Interviewer: What is the target, and where does the binder sit?

Designer: It is UDP-glucose 6-dehydrogenase from Clostridium scindens, possibly just one domain. The binder, a nanobody, sits on helices and loops that mix hydrophobic and charged side chains. All structures and binding outcomes here are computed, not measured.

Interviewer: The target sequence is MGGFVADAAIKQMVLAGKSPRNAKVVILGLTFKENCPDSRNSKVEDIIKRLGEYGIEPVIIDPWANERDAKLEYNIELKKLDDAHNADCIIVAVAHNEYRKMSMEDIDLLYKDDLTSNEKVLIDVKGIYKISEIQKFGYRYWRL

The starting nanobody is EVQLVESGGGLVQAGGSLRLSCVASGIDVRLHMLAWYRQPPGNERDWVATIWLSVTHYADSVKGRFTVSRDNAKNTLYLQMNSLEPEDTATYYCWDKDNNIWGQGTLVTVSS

Here is the predicted structure of the unmutated complex.
């Protein structure tokens, strides 16, 4: 399942005219379940591993996840939003309330400033955003 | 250098309202997890509210009375406090969780 998500992200980046290896990929969420700090058995690990097979090291942000646990369990260093802006591709992997309640303006803030809307790739693994709202912004959108 | 400066505290009667401000420098308030804490006299700091992106969370004791918000153009975090009670008397602090930086606080006194 995670490999399928990563492959979809790569396909959407190619369709957006990007070189995926040079693209900044941000993953929102690491925990096993929304609104919970438990990162054991996270399906996000498979996404990260598959992206790594393409030479992509994603930036991982999760306000619920424990930084020490992420390092011990997955050998990843959780980042802050300030480290993550200027994204080419955003993968929303966990349906935390923080992500569910993001406005499209909040999401748009995270992308590189110079992208046109159809160059902004949004992978909505949990399908938490309304398609009608996404269409207003014209993002390159994929959902599981 | 990250700095947070609180203001807007003062004396108010029970049932009244105040708005506290926290002016940030060295960070973009849109991109940080920011919070309000308060320290009642002789007590530990208690969490009040958190804002991250468009999402807010509140302690049960203040839900429905307090609202956290920000003005991105002024790089400022606000705490609107309504229906104040004497138990709300405290020094209020702004906190940048991402850098673990605190402001110096602003005193709020609620009289009966």
């Amino acid at each position: 399942m995670g490999g399928f998500v990563a492959d979809a992200a790569i396909k959407q980046m190619v369709l957006a005219g990007k070189s995926p290896r040079n693209a900044k990929v941000v993953i929102l969420g690491l925990t096993f379940k929304e609104n919970c700090p438990d990162s054991r058995n996270s399906k996000v690990e498979d996404i990260i591993k598959r992206l790594g097979e393409y030479g992509i090291e994603p930036v991982i942000i999760d306000p619920w996840a424990n930084e020490r646990d992420a390092k011990l369990e997955y050998n990843i260093e959780l980042k802050k939003l300030d480290d993550a802006h200027n994204a080419d591709c955003i993968i929303v992997a966990v349906a935390h309330n923080e992500y569910r309640k993001m406005s499209m303006e909040d999401i748009d803030l995270l992308y590189k400033d110079d992208l046109t809307s159809n160059e902004k790739v949004l992978i909505d693994v949990k399908g938490i955003y309304k398609i009608s709202e996404i269409q207003k912004f014209g993002y390159r959108y994929w959902r599981l | 250098e990250v700095q947070l400066v609180e203001s807007g505290g003062g004396l108010v009667q029970a049932g009244g309202s105040l708005r506290l401000s926290c002016v940030a420098s060295g960070i973009d308030v849109r991109l940080h997890m920011l919070a309000w804490y308060r320290q009642p006299p002789g007590n530990e700091r208690d969490w009040v509210a958190t804002i991250w992106l468009s999402v807010t969370h509140y302690a049960d004791s203040v839900k429905g009375r307090f609202t956290v918000s920000r003005d991105n153009a002024k790089n400022t975090l606000y705490l609107q406090m309504n229906s104040l009670e004497p138990e709300d008397t405290a020094t209020y602090y702004c906190w940048d969780k991402d850098n673990n930086i605190w402001g110096q606080g602003t005193l709020v006194t609620v009289s009966s």

Numbering each chain sequentially, with no antibody scheme, what touches what?

Designer: In the binder's CDR2, Trp52 lies against target Ile61, Pro63, Leu81, Glu98 and Tyr99. Leu53 meets target Leu81 and Met102, Ser54 hydrogen-bonds to Asp106, and Val55 rests on Glu98 and Lys101. In CDR1, Arg30 and Leu31 share target Leu109, with Leu31 also reaching Asp82 and His85. CDR3's Asp98 touches target Lys80. This design is our initial baseline.

Interviewer: What would you expect from replacing the binder's valine 29 to isoleucine, histidine 32 to tyrosine and leucine 53 to glycine?

Designer: Weaker binding, likely. The variant has no reliable pose. In the baseline, Val29 makes no lasting contact and His32 only grazes target Asp82. Glycine removes the side chain covering target Leu81 and Met102, a plausible cost, though the three replacements cannot be separated.

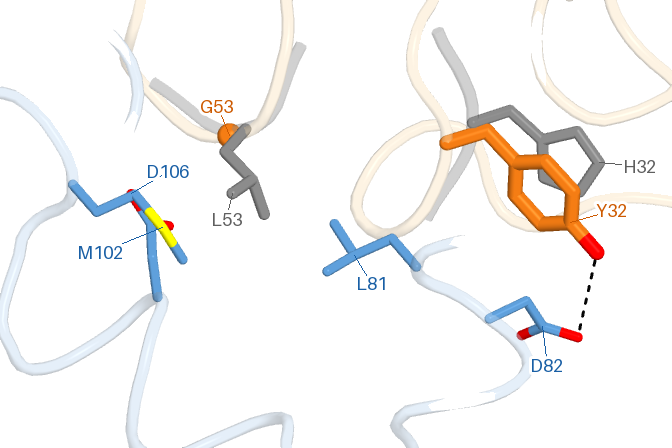
Leucine 53 to glycine and histidine 32 to tyrosine near target Leu81, Asp82 and Met102, with old side chains gray, new ones orange and target residues blue. These views use one predicted model apiece and draw its polar contacts as dashes; some don't hold up in repeat predictions, and the text doesn't count them.

Interviewer: In which direction do tryptophan 52 to valine and valine 55 to methionine push binding?

Designer: Downward, in the prediction, with no convincing placement. Valine probably cannot span Trp52's broad hydrophobic patch, though the longer methionine beside target Glu98 and Lys101 may contribute.

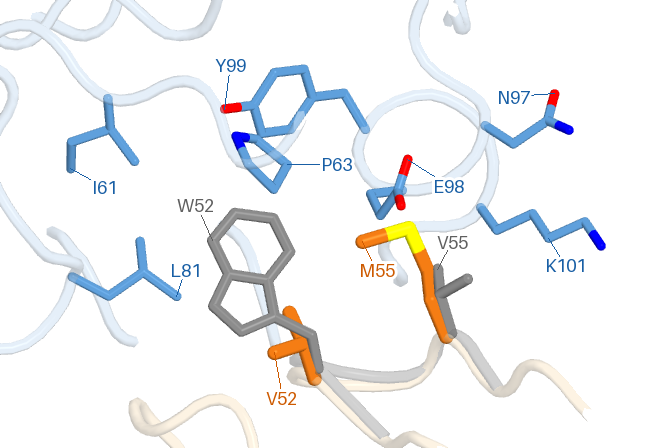
Tryptophan 52 to valine and valine 55 to methionine, laid onto the baseline pose near target Leu81, Tyr99 and Lys101.

Interviewer: Tryptophan 52 to aspartate alone: good idea or bad?

Designer: Bad idea; predicted binding drops and the pose becomes uncertain. A small, charged group presumably suits neither target Leu81 and Tyr99 nor the acidic Glu98.

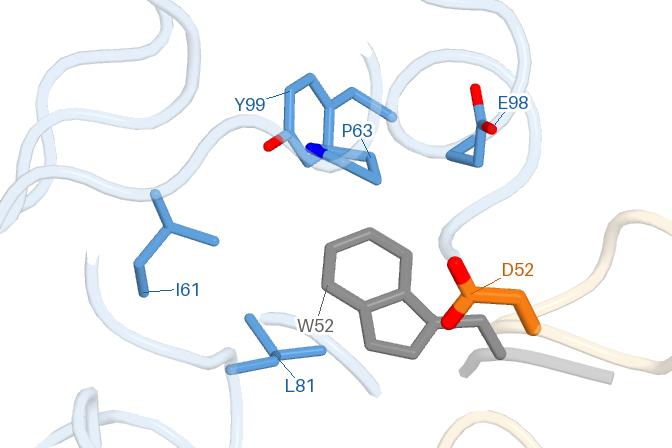
Tryptophan 52 to aspartate near target Leu81, Glu98 and Tyr99.

Interviewer: What is your verdict on leucine 31 to histidine, tryptophan 52 to methionine and serine 54 to arginine?

Designer: Unfavorable; modelled binding goes down, without a dependable pose. Methionine is hydrophobic but lacks tryptophan's flat ring. Leu31's packing and Ser54's hydrogen bond are also at stake, so the cause is unclear.

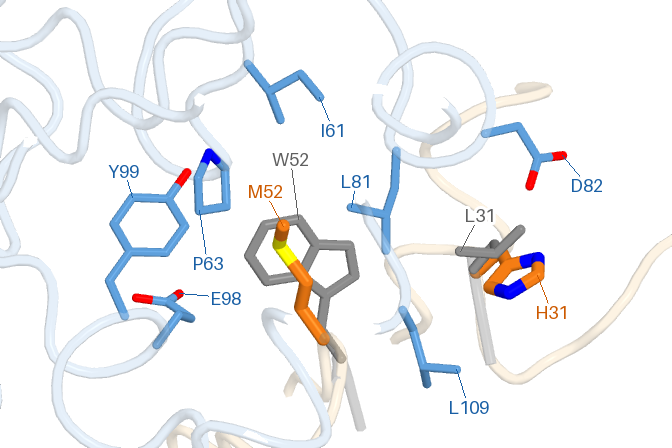
Tryptophan 52 to methionine and leucine 31 to histidine near target Leu81, Tyr99 and Leu109.

Interviewer: What would you expect from valine 29 to isoleucine with histidine 57 to glutamate?

Designer: Weaker binding, probably, and the pose is unresolved. His57 only brushes target Glu98, which a glutamate might repel, but such sparse contacts explain little.

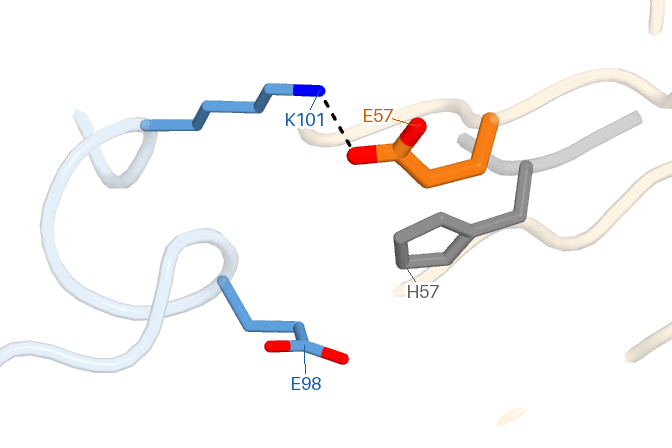
Histidine 57 to glutamate near target Glu98 and Lys101.

Interviewer: Which way do leucine 31 to proline, tryptophan 52 to tyrosine and serine 54 to asparagine push binding?

Designer: Downward, by prediction, with no trustworthy pose. Tyrosine keeps a smaller ring over target Leu81, proline constrains CDR1, and asparagine alters the partner of target Asp106. Any of these could be responsible.

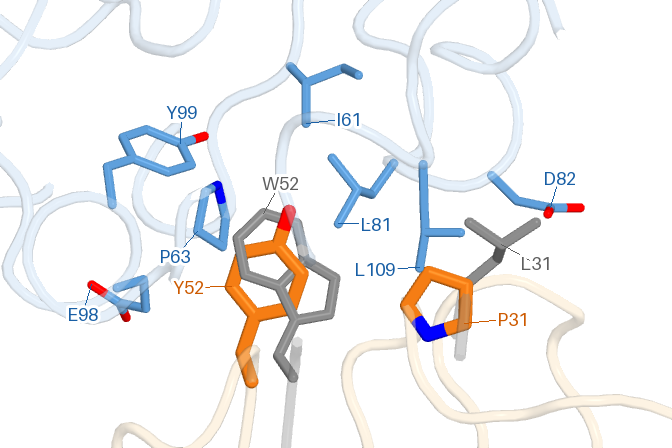
Tryptophan 52 to tyrosine and leucine 31 to proline near target Leu81, Asp82 and Tyr99.

Interviewer: Methionine 33 to glutamate: good idea or bad?

Designer: Good idea; predicted affinity rises, and this becomes the baseline. Met33 hardly reaches target Pro63, and Glu33 has no steady partner, so the benefit looks indirect. Binder Trp52 leaves target Ile61 and Pro63 and picks up Met102, while Leu53 gains Asp106, suggesting that CDR2 settles differently.

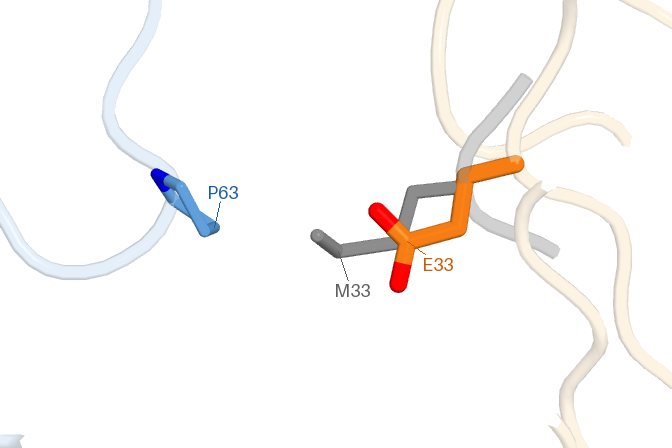
Methionine 33 to glutamate near target Pro63.

Interviewer: Your verdict on leucine 53 to phenylalanine?

Designer: Very unfavorable; computed binding falls sharply and no clear pose emerges. Leucine fits among target Leu81, Met102 and Asp106, where a rigid ring may be too bulky.

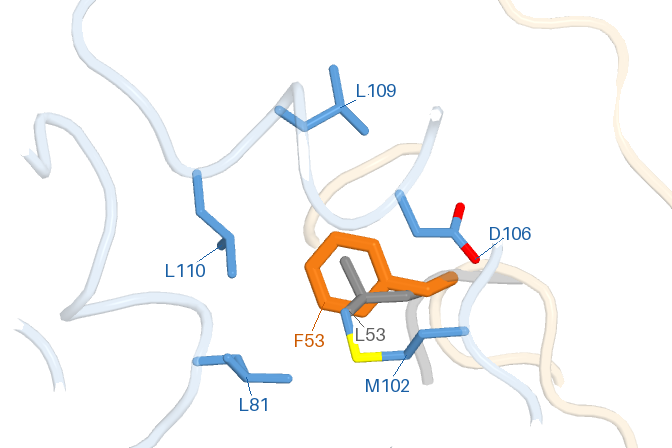
Leucine 53 to phenylalanine near target Leu81, Met102 and Asp106.

Interviewer: What would you expect from leucine 31 to tyrosine with aspartate 98 to glycine?

Designer: Stronger binding, probably, and both enter the baseline. Tyr31 keeps only target His85 from leucine's contacts, and Gly98 just skims Lys80 and Asp82. Elsewhere, binder His32 and the Glu33 backbone gain hydrogen bonds to target Asp82, and Glu33 meets Leu81. Meanwhile Arg30 loosens from target Leu109, Trp52 from Glu98 and Leu53 from Leu81. Removing a negative charge may ease the approach to Asp82, but neither replacement is isolated.

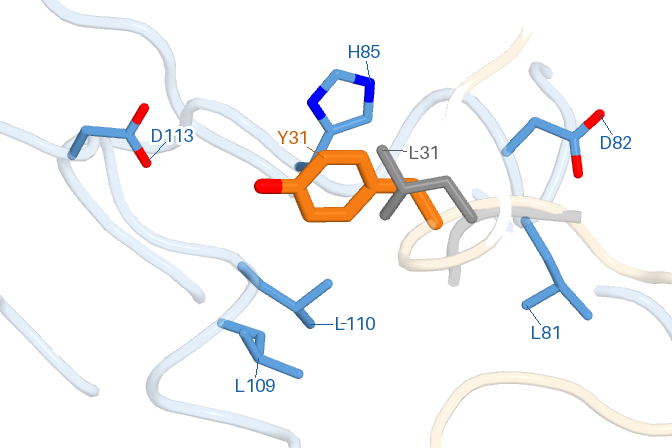
Leucine 31 to tyrosine near target Asp82, His85 and Leu109.

Interviewer: In which direction does leucine 53 to tyrosine push binding?

Designer: Steeply downward, as modelled. Tyrosine keeps leucine's current contacts with target Met102, Asp106 and Leu110 and adds Leu109, so the contacts don't explain the loss. As with phenylalanine, the ring may simply fit poorly.

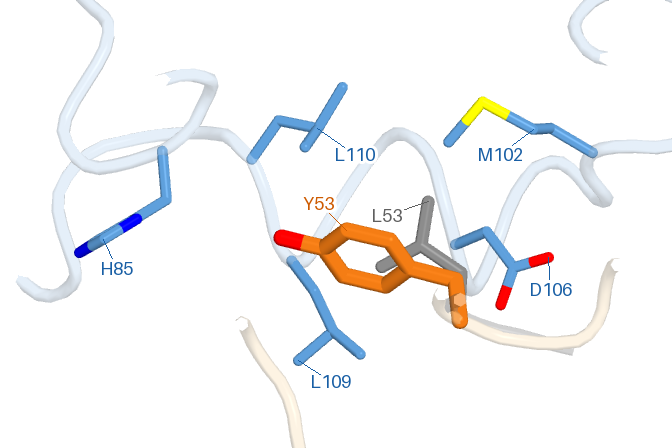
Leucine 53 to tyrosine near target Met102, Asp106, Leu109 and Leu110.

Interviewer: Arginine 30 to threonine with aspartate 96 to asparagine: good idea or bad?

Designer: Neither, really. Predicted binding holds steady, so the baseline stays. Thr30 rests on target Leu109, which arginine only grazes, and Tyr31 reaches it too. Asn96 turns a like-charge encounter with target Asp82 into a hydrogen bond, but binder His32 loses its own bond there, perhaps cancelling the gains.

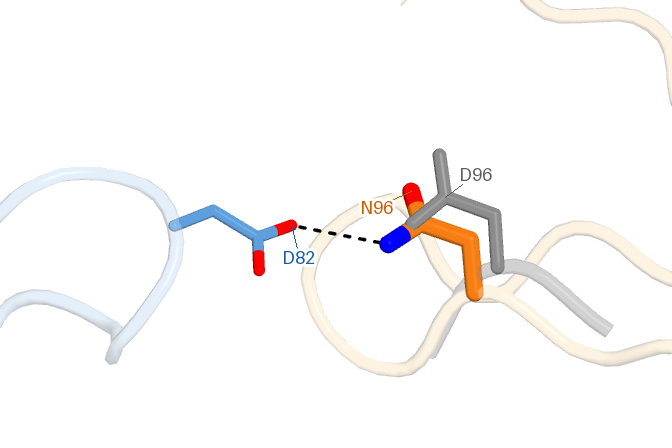
Aspartate 96 to asparagine beside target Asp82.

Interviewer: Your verdict on arginine 30 to threonine, histidine 32 to tyrosine and histidine 57 to threonine?

Designer: Favorable; predicted binding goes up, and all three join the baseline. Thr30 and Tyr31 again close on target Leu109. Tyr32 lies against target Asp82 without histidine's hydrogen bond, and Thr57 drops a faint contact with Glu98 while still brushing Lys101. Better packing may help, but Thr30 also appears in a neutral variant and Tyr32 in a weaker one, so the credit stays with the combination.

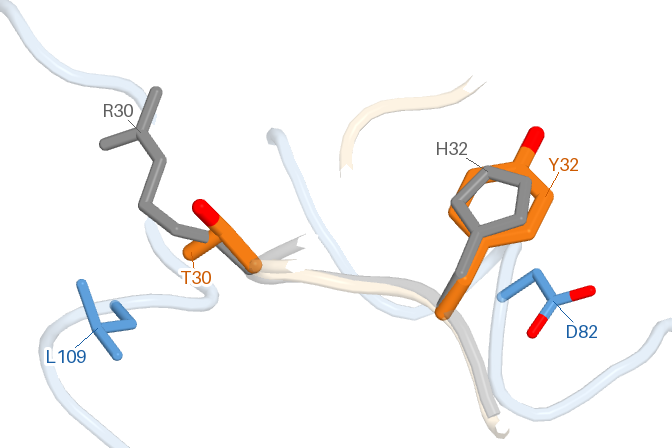
Histidine 32 to tyrosine and arginine 30 to threonine near target Asp82 and Leu109.

Interviewer: What would you expect from serine 54 to arginine alone?

Designer: Much weaker binding, likely. Serine holds target Asp106 through both backbone and side chain. Arginine keeps the backbone bond, but its side chain merely leans on the aspartate. A short, well-placed hydroxyl seems to matter more than opposite charge.

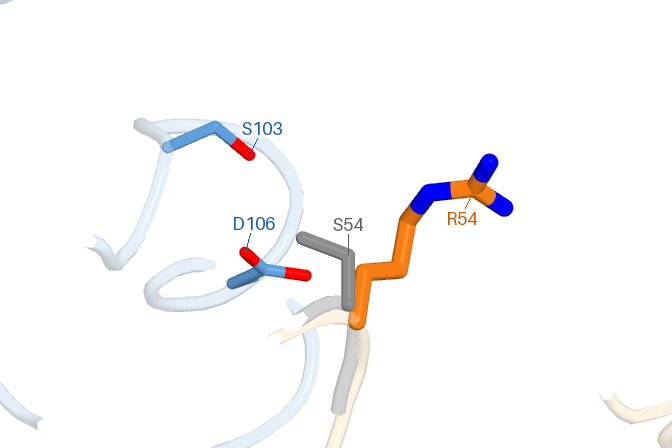
Serine 54 to arginine near target Ser103 and Asp106.

Interviewer: Which way does tryptophan 52 to glycine push binding?

Designer: Far downward, in the prediction, leaving no credible pose. In this baseline, Trp52 covers target Leu81, Tyr99 and Met102 and hydrogen-bonds to the Leu81 backbone. Glycine has no side chain for either job.

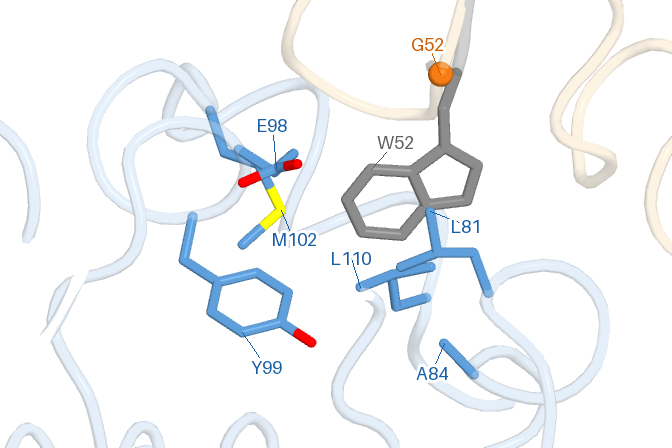
Tryptophan 52 to glycine, laid onto the baseline pose near target Leu81, Tyr99 and Met102.

Interviewer: Tyrosine 31 to glutamate, serine 54 to phenylalanine and asparagine 99 to leucine: good idea or bad?

Designer: Bad idea; expected binding plunges and the placement is unreliable. Glutamate puts charge where a ring meets target His85 and Leu109, and phenylalanine's side chain cannot hydrogen-bond to Asp106. Either could hurt, while binder Asn99 has no regular contact to lose.

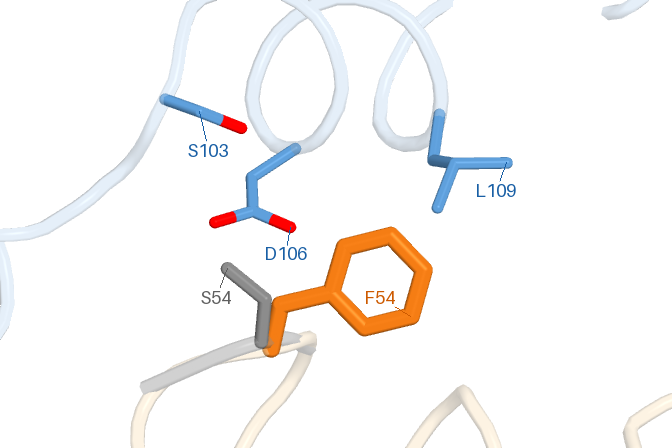
Serine 54 to phenylalanine, laid onto the baseline pose near target Ser103, Asp106 and Leu109.

Interviewer: Your verdict on tyrosine 31 to phenylalanine, tryptophan 52 to asparagine and serine 54 to aspartate?

Designer: Strongly unfavorable; computed binding goes far down, with no settled pose. Phenylalanine keeps the ring at 31, but asparagine gives up Trp52's hydrophobic surface and aspartate would face target Asp106 with like charge. Those two are the likelier causes.

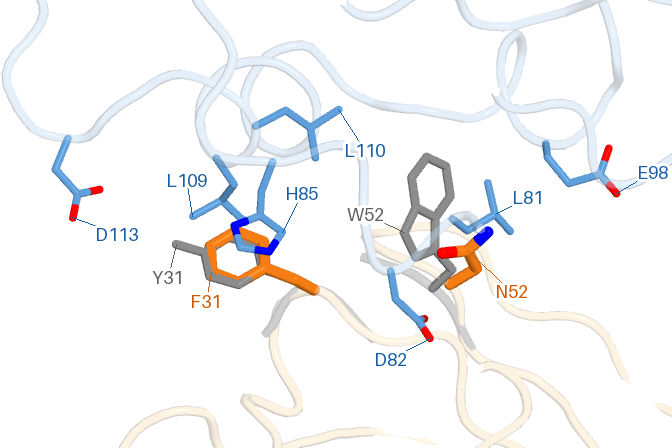
Tryptophan 52 to asparagine and tyrosine 31 to phenylalanine, laid onto the baseline pose near target Leu81, His85 and Leu109.

Interviewer: What would you expect from tyrosine 31 to leucine, glutamate 33 to proline and glycine 98 to asparagine?

Designer: Much weaker binding, probably, and the pose is in doubt. Leucine removes the ring at target His85. Proline lacks a backbone NH, which could break Glu33's bond to target Asp82, and asparagine may disturb the backbone bond Gly98 now makes to Lys80. Their shares are unknown.

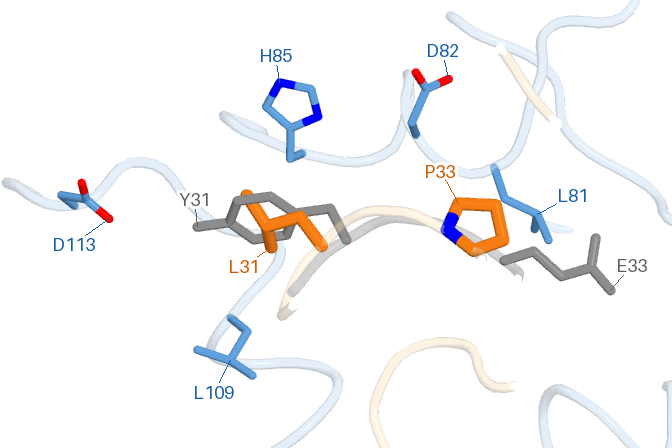
Tyrosine 31 to leucine and glutamate 33 to proline near target Leu81, Asp82 and His85.

Interviewer: Which design comes out best overall?

Designer: The baseline carrying Thr30, Tyr31, Tyr32, Glu33, Thr57 and Gly98. It is predicted to bind far better than the start, with moderate confidence in its interface. Its sequence is EVQLVESGGGLVQAGGSLRLSCVASGIDVTYYELAWYRQPPGNERDWVATIWLSVTTYADSVKGRFTVSRDNAKNTLYLQMNSLEPEDTATYYCWDKGNNIWGQGTLVTVSS

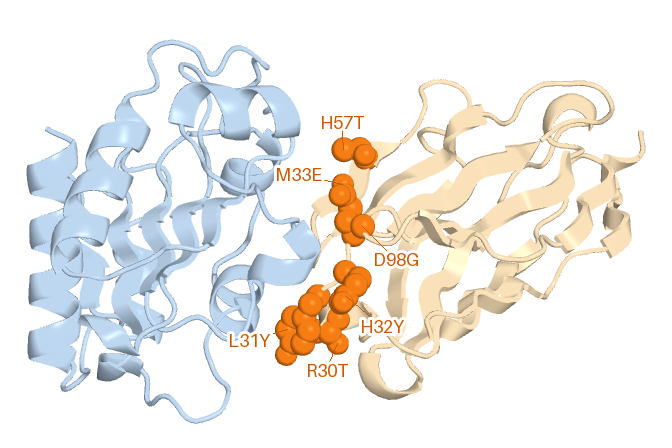
The whole final complex, with the target pale blue, the binder pale orange and side chains that differ from the start as orange spheres.

Interviewer: So what does this target want from a binder?

Designer: The predictions favor keeping the core of CDR2: a large aromatic Trp52 over target Leu81, Tyr99 and Met102, an aliphatic Leu53 against Met102 and Leu110, and a small Ser54 hydrogen-bonding to Asp106, with Val55 alongside on Lys101.

Around that core, they favor Glu33 and, in combination, a compact Thr30 on target Leu109, Tyr31 on His85 and Leu109, and Tyr32 on Asp82. Backbone bonds from binder 33 to target Asp82 and from Gly98 to Lys80 appear worth preserving. Binder Asp96 remains near the like-charged Asp82, but neutralizing it alongside Thr30 brings no predicted gain.

They argue against smaller side chains at binder 52, aromatic rings at 53 and a long arginine at 54.